The starting design is a 118-residue nanobody that finds no well-defined position on its target, an Hpt domain-containing protein from Chachezhania. All structures and binding outcomes described here are computed predictions, not measurements.

The target sequence is: MIDWSRVDELRNEVCASDFTEVVDLFLEEVSDAIEILPRAAAQGELEQAMHFLKGSSASLGFRSFSVKCRNGEKMAAEGRASDIDLAELAIEFQRSKAAFLNGLGK

The starting binder sequence is: QVQLVQSGGGLVQAGGSLRLSCAASVRLDSGYAMGWYRQAPGKQRELVADITSSGSTYYADSGKGRFTISRDNAKNTVYLQMNRLKPEDTAVYYCHALQLEGLSTEAWGQGTQVTVSS

This is the structural model for those sequences.
């Protein structure tokens, strides 16, 4: 679910206040992007949306969520964008966020 | 579990107006994204309009300029005002809610038939 080695790597690369800020910005940015996925679907832009979510989430160690985004990107690229379960993606993100924050002691 | 109860559909002549309502069993404060979808016979369910937790709105091209989504947090209710209705707007309309904070939940309204006669 969470790649804690990646999380620790990021934590060691920045100071504590920078790490907290990076986490907060990431969580807000991903939440915003998920909220408008139905708009991306209606506009035929799900491939680009999945690509963004895949890269953003992988960078912070959200491994299982990033894998789901990569699968969604592939489905969209193959002309199967309508088969992507947007609600399941949102649910997976919230589970990952809860596990991540719990692991940080929050 | 969030429950969504819809009302306001029915039969209307082309050029007429309807307002759909969707009442939630819980507060619809900043933690929810809300939307309206529709499904015509033989077609896939499609997004009609949505409103984010921050109040940003989106309208599909099929209803842009004719439809207005709004939310009344005091009443825990989301509305879809539909003006200048066309026979092509005939469908079952569904309210949708997704909780984006804490434990994620998704809810759909029961659906309401909108029929626009020529």
């Amino acid at each position: 679910m969470i790649d804690w080695s990646r999380v620790d790597e990021l934590r060691n690369e920045v100071c504590a206040s920078d790490f907290t800020e990076v986490v907060d910005l990431f969580l807000e940015e991903v939440s915003d992007a998920i909220e408008i996925l139905p708009r991306a679907a209606a506009q035929g832009e799900l491939e680009q949306a999945m690509h963004f979510l895949k890269g953003s989430s992988a960078s912070l160690g959200f491994r299982s969520f990033s894998v789901k985004c990569r699968n969604g990107e592939k489905m969209a690229a193959e002309g199967r964008a309508s088969d992507i379960d947007l609600a399941e993606l949102a649910i997976e993100f919230q589970r990952s966020k809860a596990a991540f924050l719990n692991g940080l002691g929050k | 579990q969030v429950q969504l109860v819809q009302s306001g559909g029915g039969l209307v002549q082309a050029g007429g107006s309807l307002r759909l309502s969707c009442a939630a069993s819980v507060r619809l404060d900043s933690g929810y994204a809300m939307g309206w979808y529709r499904q015509a016979p033989g077609k896939q369910r499609e997004l009609v309009a949505d409103i984010t937790s921050s109040g940003s709105t989106y309208y599909a091209d099929s209803g842009k300029g004719r439809f207005t989504i709004s939310r009344d947090n005091a009443k825990n209710t989301v509305y879809l005002q539909m003006n200048r209705l066309k026979p092509e707007d005939t469908a079952v309309y569904y309210c949708h809610a997704l909780q984006l904070e804490g434990l994620s939940t998704e809810a759909w309204g029961q659906g309401t038939q909108v029929t626009v006669s020529s």

Residues are numbered sequentially along each chain, without an antibody numbering scheme. Every substitution is in the binder, and each variant is built on, and compared with, the best design so far.

Carrying S53->K + T57->V + Y58->W + G102->S, the nanobody is predicted to be a weaker binder than the starting design. The first three substitutions add charge and hydrophobic surface to CDR2, and the fourth removes a glycine from CDR3. Neither design is reliably placed, so contacts cannot explain the decline.

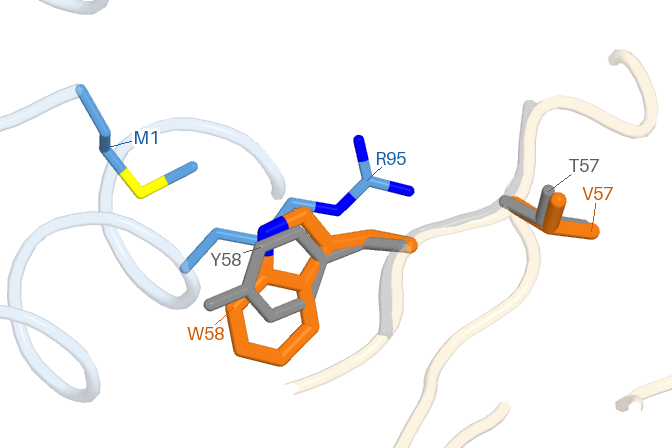
Y58->W and T57->V are overlaid near target M1 and R95, with old side chains in gray, new ones in orange and target residues in blue. Each close-up shows one of several predicted models, with close polar atoms joined by dashes; a bond that most other predictions lack is treated as absent in the text.

Scoring S53->Y + Y58->S + G102->D + S104->T suggests poorer binding to the target. This variant moves a tyrosine within CDR2 and adds an acid and a branched side chain to CDR3. Its position is again too uncertain to interpret, and the starting design is retained.

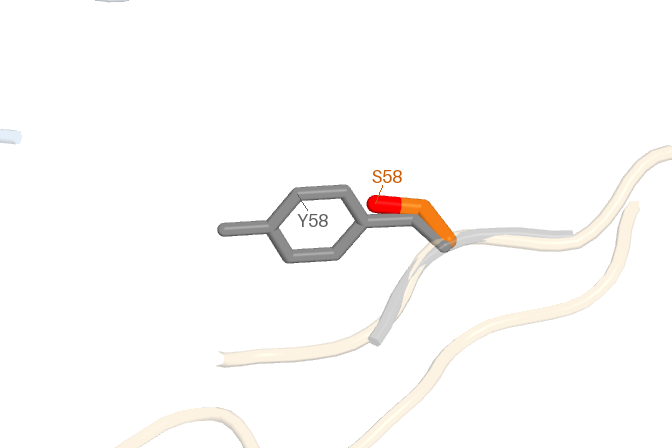
Y58->S is shown in overlay, with no target residue near enough to draw.

When introduced into CDR3, L100->R greatly improves predicted binding. Where the leucine design has no settled interface, the binder now lies against the target's helices. R100 forms salt bridges with target E28, D32 and E35, rests against S31 and E35, and makes a backbone hydrogen bond to Q94. A long side chain tipped with hydrogen-bond donors plausibly suits this acidic patch, to which leucine offers no polar partner. The variant becomes the best design so far.

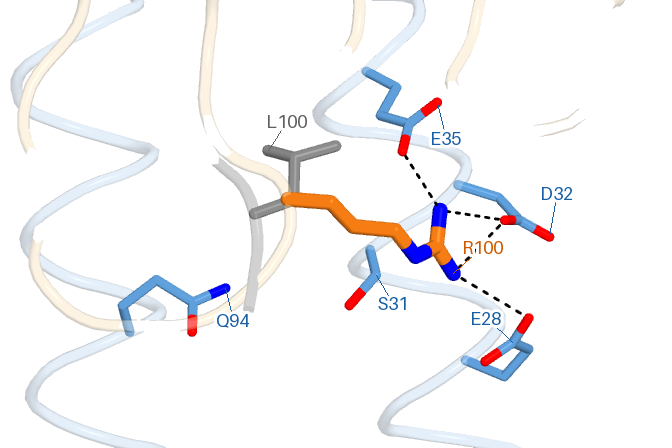
L100->R is shown with target E28, S31, D32, E35 and Q94.

With T57->A + Y58->I + R100->Y + E106->R, the binder is expected to be far weaker than the best design so far. Beforehand, binder T57 grazes target R39, Y58 lies across target R39, A42 and Q43, R100 engages the acidic patch, and E106 rests on target A87. Afterwards no dependable binding mode remains. Because both CDR2 and CDR3 change, the loss cannot be assigned to one substitution.

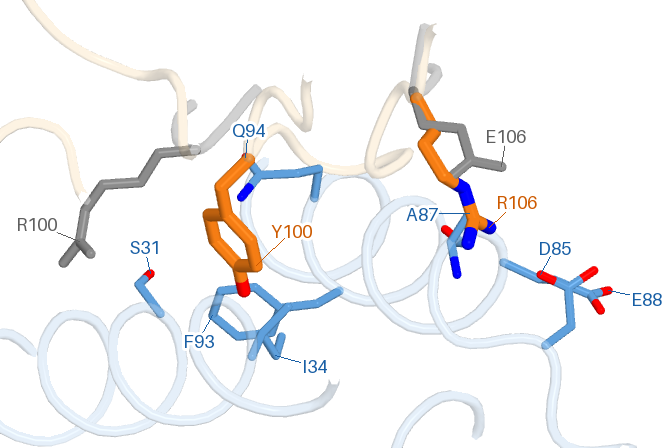
R100->Y and E106->R are overlaid near target S31, I34, D85, A87, E88 and Q94.

Evaluating D50->W + T52->M + S56->D + R100->T points to much poorer predicted binding. The variant gives up the salt bridge from binder D50 to target R39, the serine at 56 that hydrogen-bonds to the same arginine, and the salt bridges of R100. It also enlarges T52, which only brushes target E35, I36 and R39. The binder's placement becomes uncertain, possibly because charge pairing is removed in two places at once.

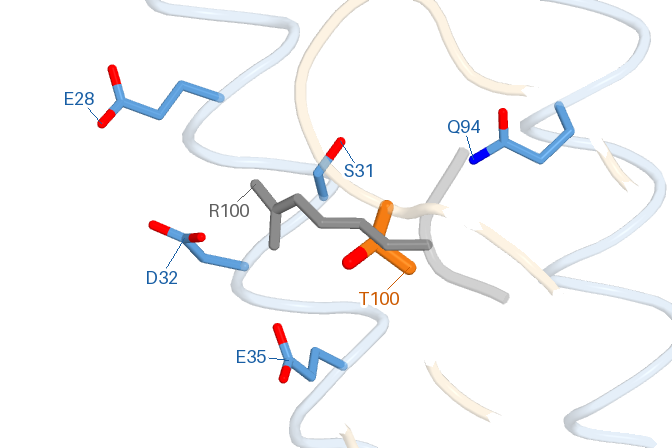
R100->T is shown with target E28, S31, D32, E35 and Q94.

Introduced alone, L98->N impairs modelled binding. This CDR3 leucine makes only glancing contact with target A90, and asparagine keeps no consistent contact at all. Binder D50 also loses its packing against target R39. Even a lightly engaged hydrophobic side chain therefore seems more useful here than a small polar one.

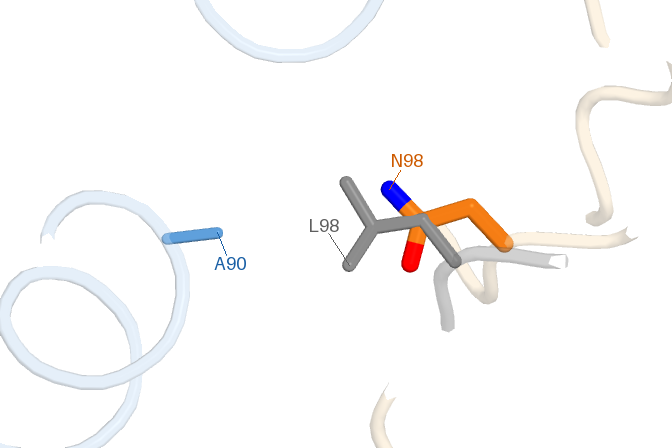
L98->N is shown beside target A90.

Carrying R100->F, the binder is predicted to be far weaker than the best design so far. Phenylalanine cannot reproduce the salt bridges to target E28, D32 and E35, and the complex loses its defined arrangement. This single substitution suggests that bulk is insufficient at position 100 without a polar group to meet the carboxylates.

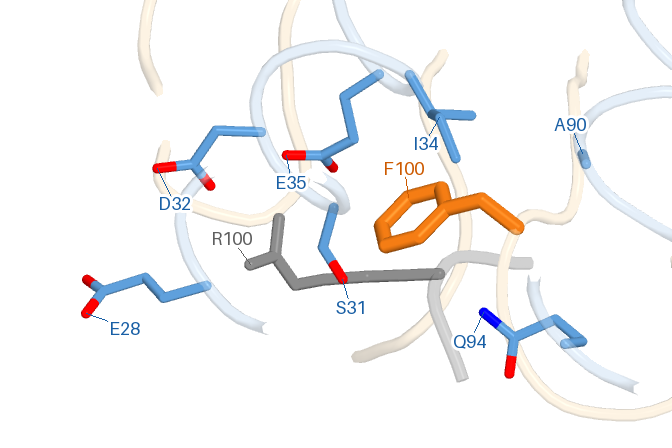
R100->F is shown near target E28, S31, D32, I34 and E35.

Scoring T57->A + Y58->I + R100->L + E106->H suggests much poorer binding. The replaced residues contact target R39, the neighbouring A42 and Q43, the acidic patch and A87, and their successors cannot be placed with confidence. Restoring the starting leucine at 100 is a likely contributor, although the variant does not separate it from the other changes.

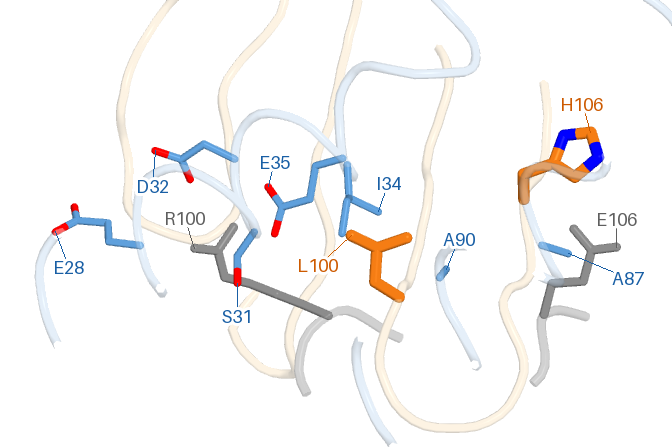
R100->L and E106->H are shown near target E28, D32, E35, A87 and A90.

When made on its own, G102->S is predicted to impair binding. The CDR3 glycine forms a backbone hydrogen bond with target Q94, whereas serine only skims that residue. Glycine permits backbone angles that other residues disfavor, so the loop, with its present sequence, may need that freedom to make the bond.

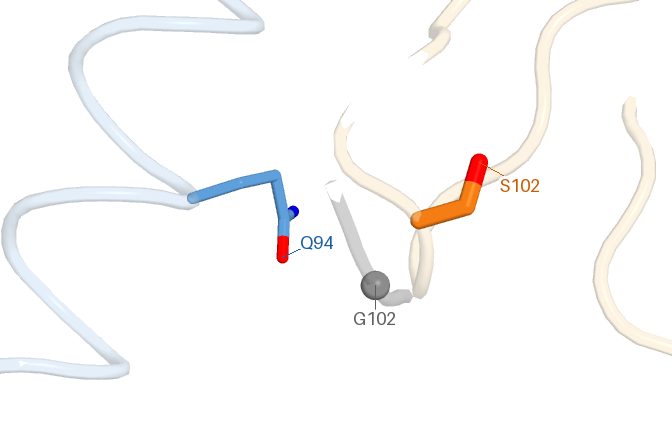
G102->S is shown beside target Q94.

With Y58->T, the binder is expected to be much weaker than the best design so far. The CDR2 tyrosine spreads over target R39, A42 and Q43, and with threonine the binder no longer has a clear position. Threonine retains a hydroxyl but lacks the ring, which implies that reach and a broad packing surface are what matter here.

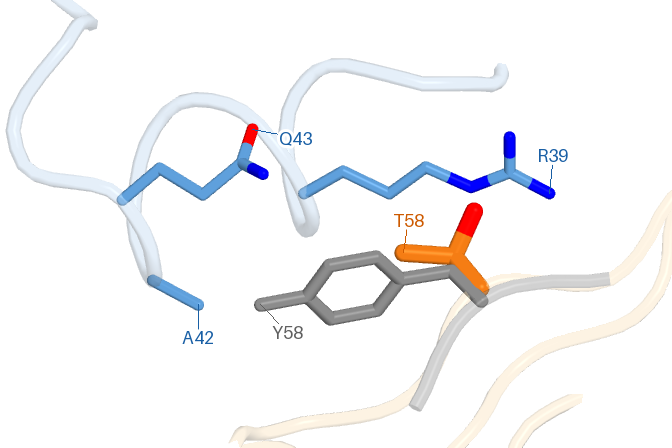
Y58->T is overlaid near target R39, A42 and Q43.

Modelling L98->W suggests better binding to the target. Leucine scarcely reaches target A90, but tryptophan packs against E35, P38, L86, A87 and A90 and hydrogen-bonds to the backbone of I34 and E35. The indole appears to fill the space between two helices while offering its NH to the main chain. Elsewhere, binder T105 gains packing against target A87, while binder L47 and L103 lose theirs against P38 and Q94, respectively. W98 is carried forward with R100.

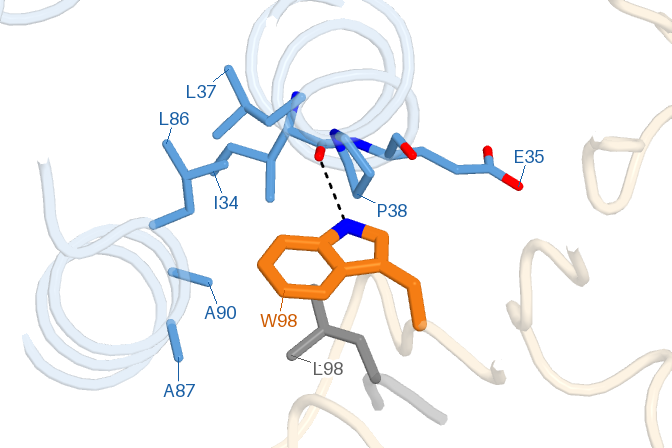
L98->W is shown among target I34, E35, P38, L86, A87 and A90.

When introduced together, D29->S + S53->Y + W98->F + L103->P severely impair predicted binding. Binder D29, in CDR1, has no persistent partner, but S53 hydrogen-bonds to target E35, W98 spans the two helices, and L103 lies against target I91. The variant has no reliable placement. Phenylalanine lacks the indole NH and tyrosine may be too large at 53, but neither explanation is tested alone.

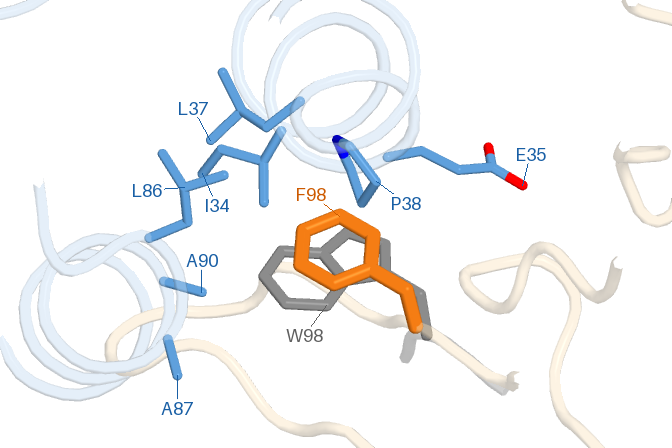
W98->F is overlaid near target I34, E35, P38, L86, A87 and A90.

Carrying T52->S, the binder is predicted to be weaker than the best design so far. In the W98 background this CDR2 threonine packs against target E35, and serine keeps only a marginal contact. The two differ by a methyl group, which probably supplies the missing packing.

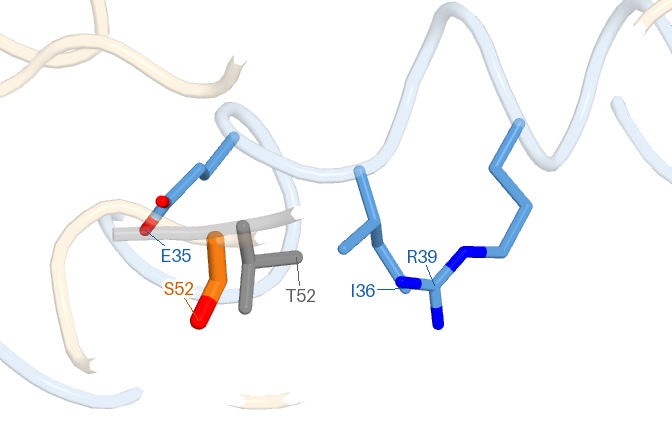
T52->S is shown with target E35, I36 and R39.

Scoring R100->Y suggests essentially unchanged binding. The salt bridges disappear, but tyrosine lies against target I34 and E35, hydrogen-bonds to E35 and preserves the backbone bond to Q94. Binder L47 gains packing against target R39, while S56 loses its backbone bond to that arginine and binder E101 its salt bridge to target K97. Positive charge at 100 thus appears dispensable here if a long side chain can still donate a hydrogen bond. The earlier tyrosine and phenylalanine variants lack W98, so the hydroxyl cannot be singled out as the difference. R100 is retained.

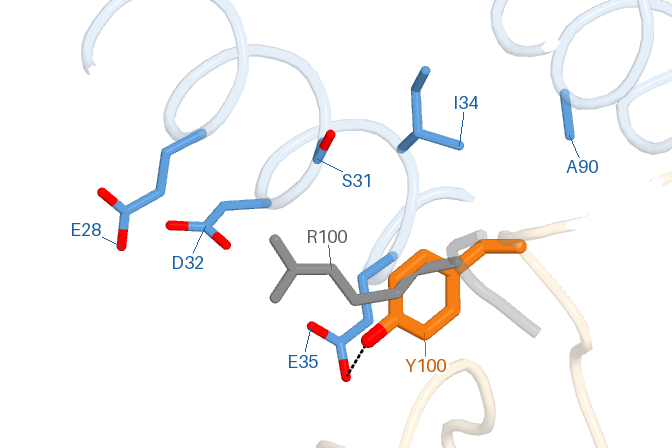
R100->Y is shown near target E28, S31, D32, I34 and E35.

When introduced into CDR3, Q99->G + E101->D + G102->S + L103->P improves computed binding. Position 99 has no lasting contact before or after. D101 trades the salt bridge with target K97 for faint contacts with S31 and Q94, and S102 loses the glycine's already slight contact with Q94. P103 packs against target A90 as well as I91, where leucine meets only I91. Binder R100 gains packing against target I34, while T105 loses it against A87 and I91.

These contacts do not readily explain the gain. Moving a glycine and adding a proline may reshape the loop favorably, but no single substitution can be credited. Context evidently matters, since G102->S is unfavorable alone in an earlier background and L103->P also occurs in a much poorer variant. All four substitutions are carried forward.

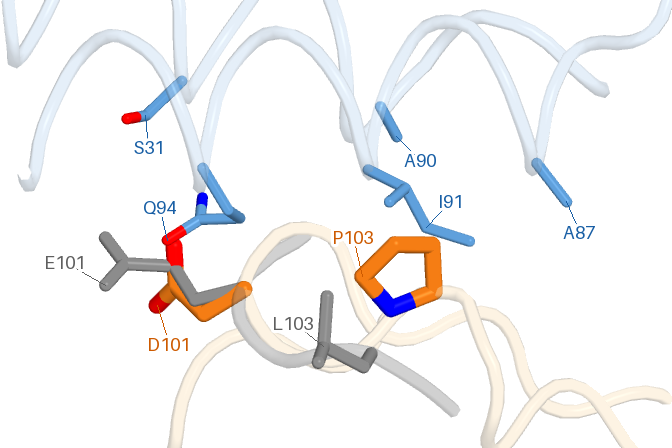
L103->P and E101->D are overlaid near target S31, A87, A90, I91 and Q94.

With A33->E + W98->F + G99->F + R100->L, the binder is expected to be far weaker than the best design so far. Binder A33, in CDR1, rests against target E35, so glutamate would bring like charges together. The other changes remove the hydrogen bond from W98 to target I34, add bulk at the non-contacting position 99, and abolish the salt bridges from R100 to target D32 and E35. No well-defined complex remains, and any of these changes could contribute.

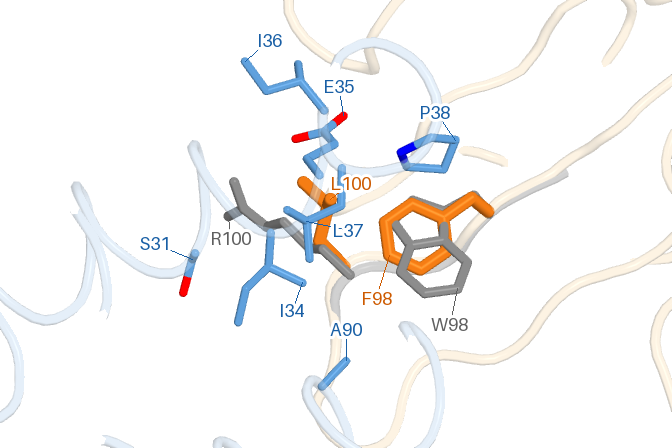
W98->F and R100->L are overlaid near target S31, I34, E35, P38 and A90.

The best design overall therefore carries L98->W + Q99->G + L100->R + E101->D + G102->S + L103->P, all in CDR3. It is predicted to bind far better than the starting design, through a confidently modelled interface.

Its sequence is: QVQLVQSGGGLVQAGGSLRLSCAASVRLDSGYAMGWYRQAPGKQRELVADITSSGSTYYADSGKGRFTISRDNAKNTVYLQMNRLKPEDTAVYYCHAWGRDSPSTEAWGQGTQVTVSS

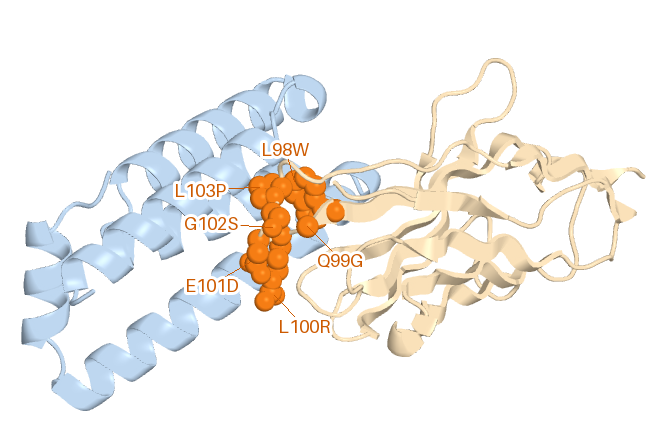
The final complex is shown with the target in pale blue, the binder in pale orange and the side chains that differ from the start as orange spheres.

Taken together, the predictions favor a binder that covers two helical stretches of the target, S31 to Q43 and L86 to Q94, with CDR3 supplying the main anchors. Binder position 100 calls for a long hydrogen-bond donor facing target D32 and E35: arginine gives the largest predicted gain, and tyrosine does about as well when tested alongside W98. Position 98 favors tryptophan, which packs between the helices and bonds to the backbone of target I34. P103 covers target A90 and I91, although it is supported only as part of the jointly altered loop.

In CDR2, the predictions favor keeping the aromatic Y58 against target R39 and Q43, and the methyl-bearing T52 against E35. The modelled interface also pairs binder D50 and S56 with target R39, A33 and S53 with E35, L47 with A42 and H96 with P38, though none of these is varied alone. The changes to avoid are a purely hydrophobic residue at 100, a small polar one at 98, and trimming the side chains at 52 or 58. Substitutions in the CDR3 loop are best judged together with their neighbours, because one that lowers predicted binding alone can still belong to a better loop.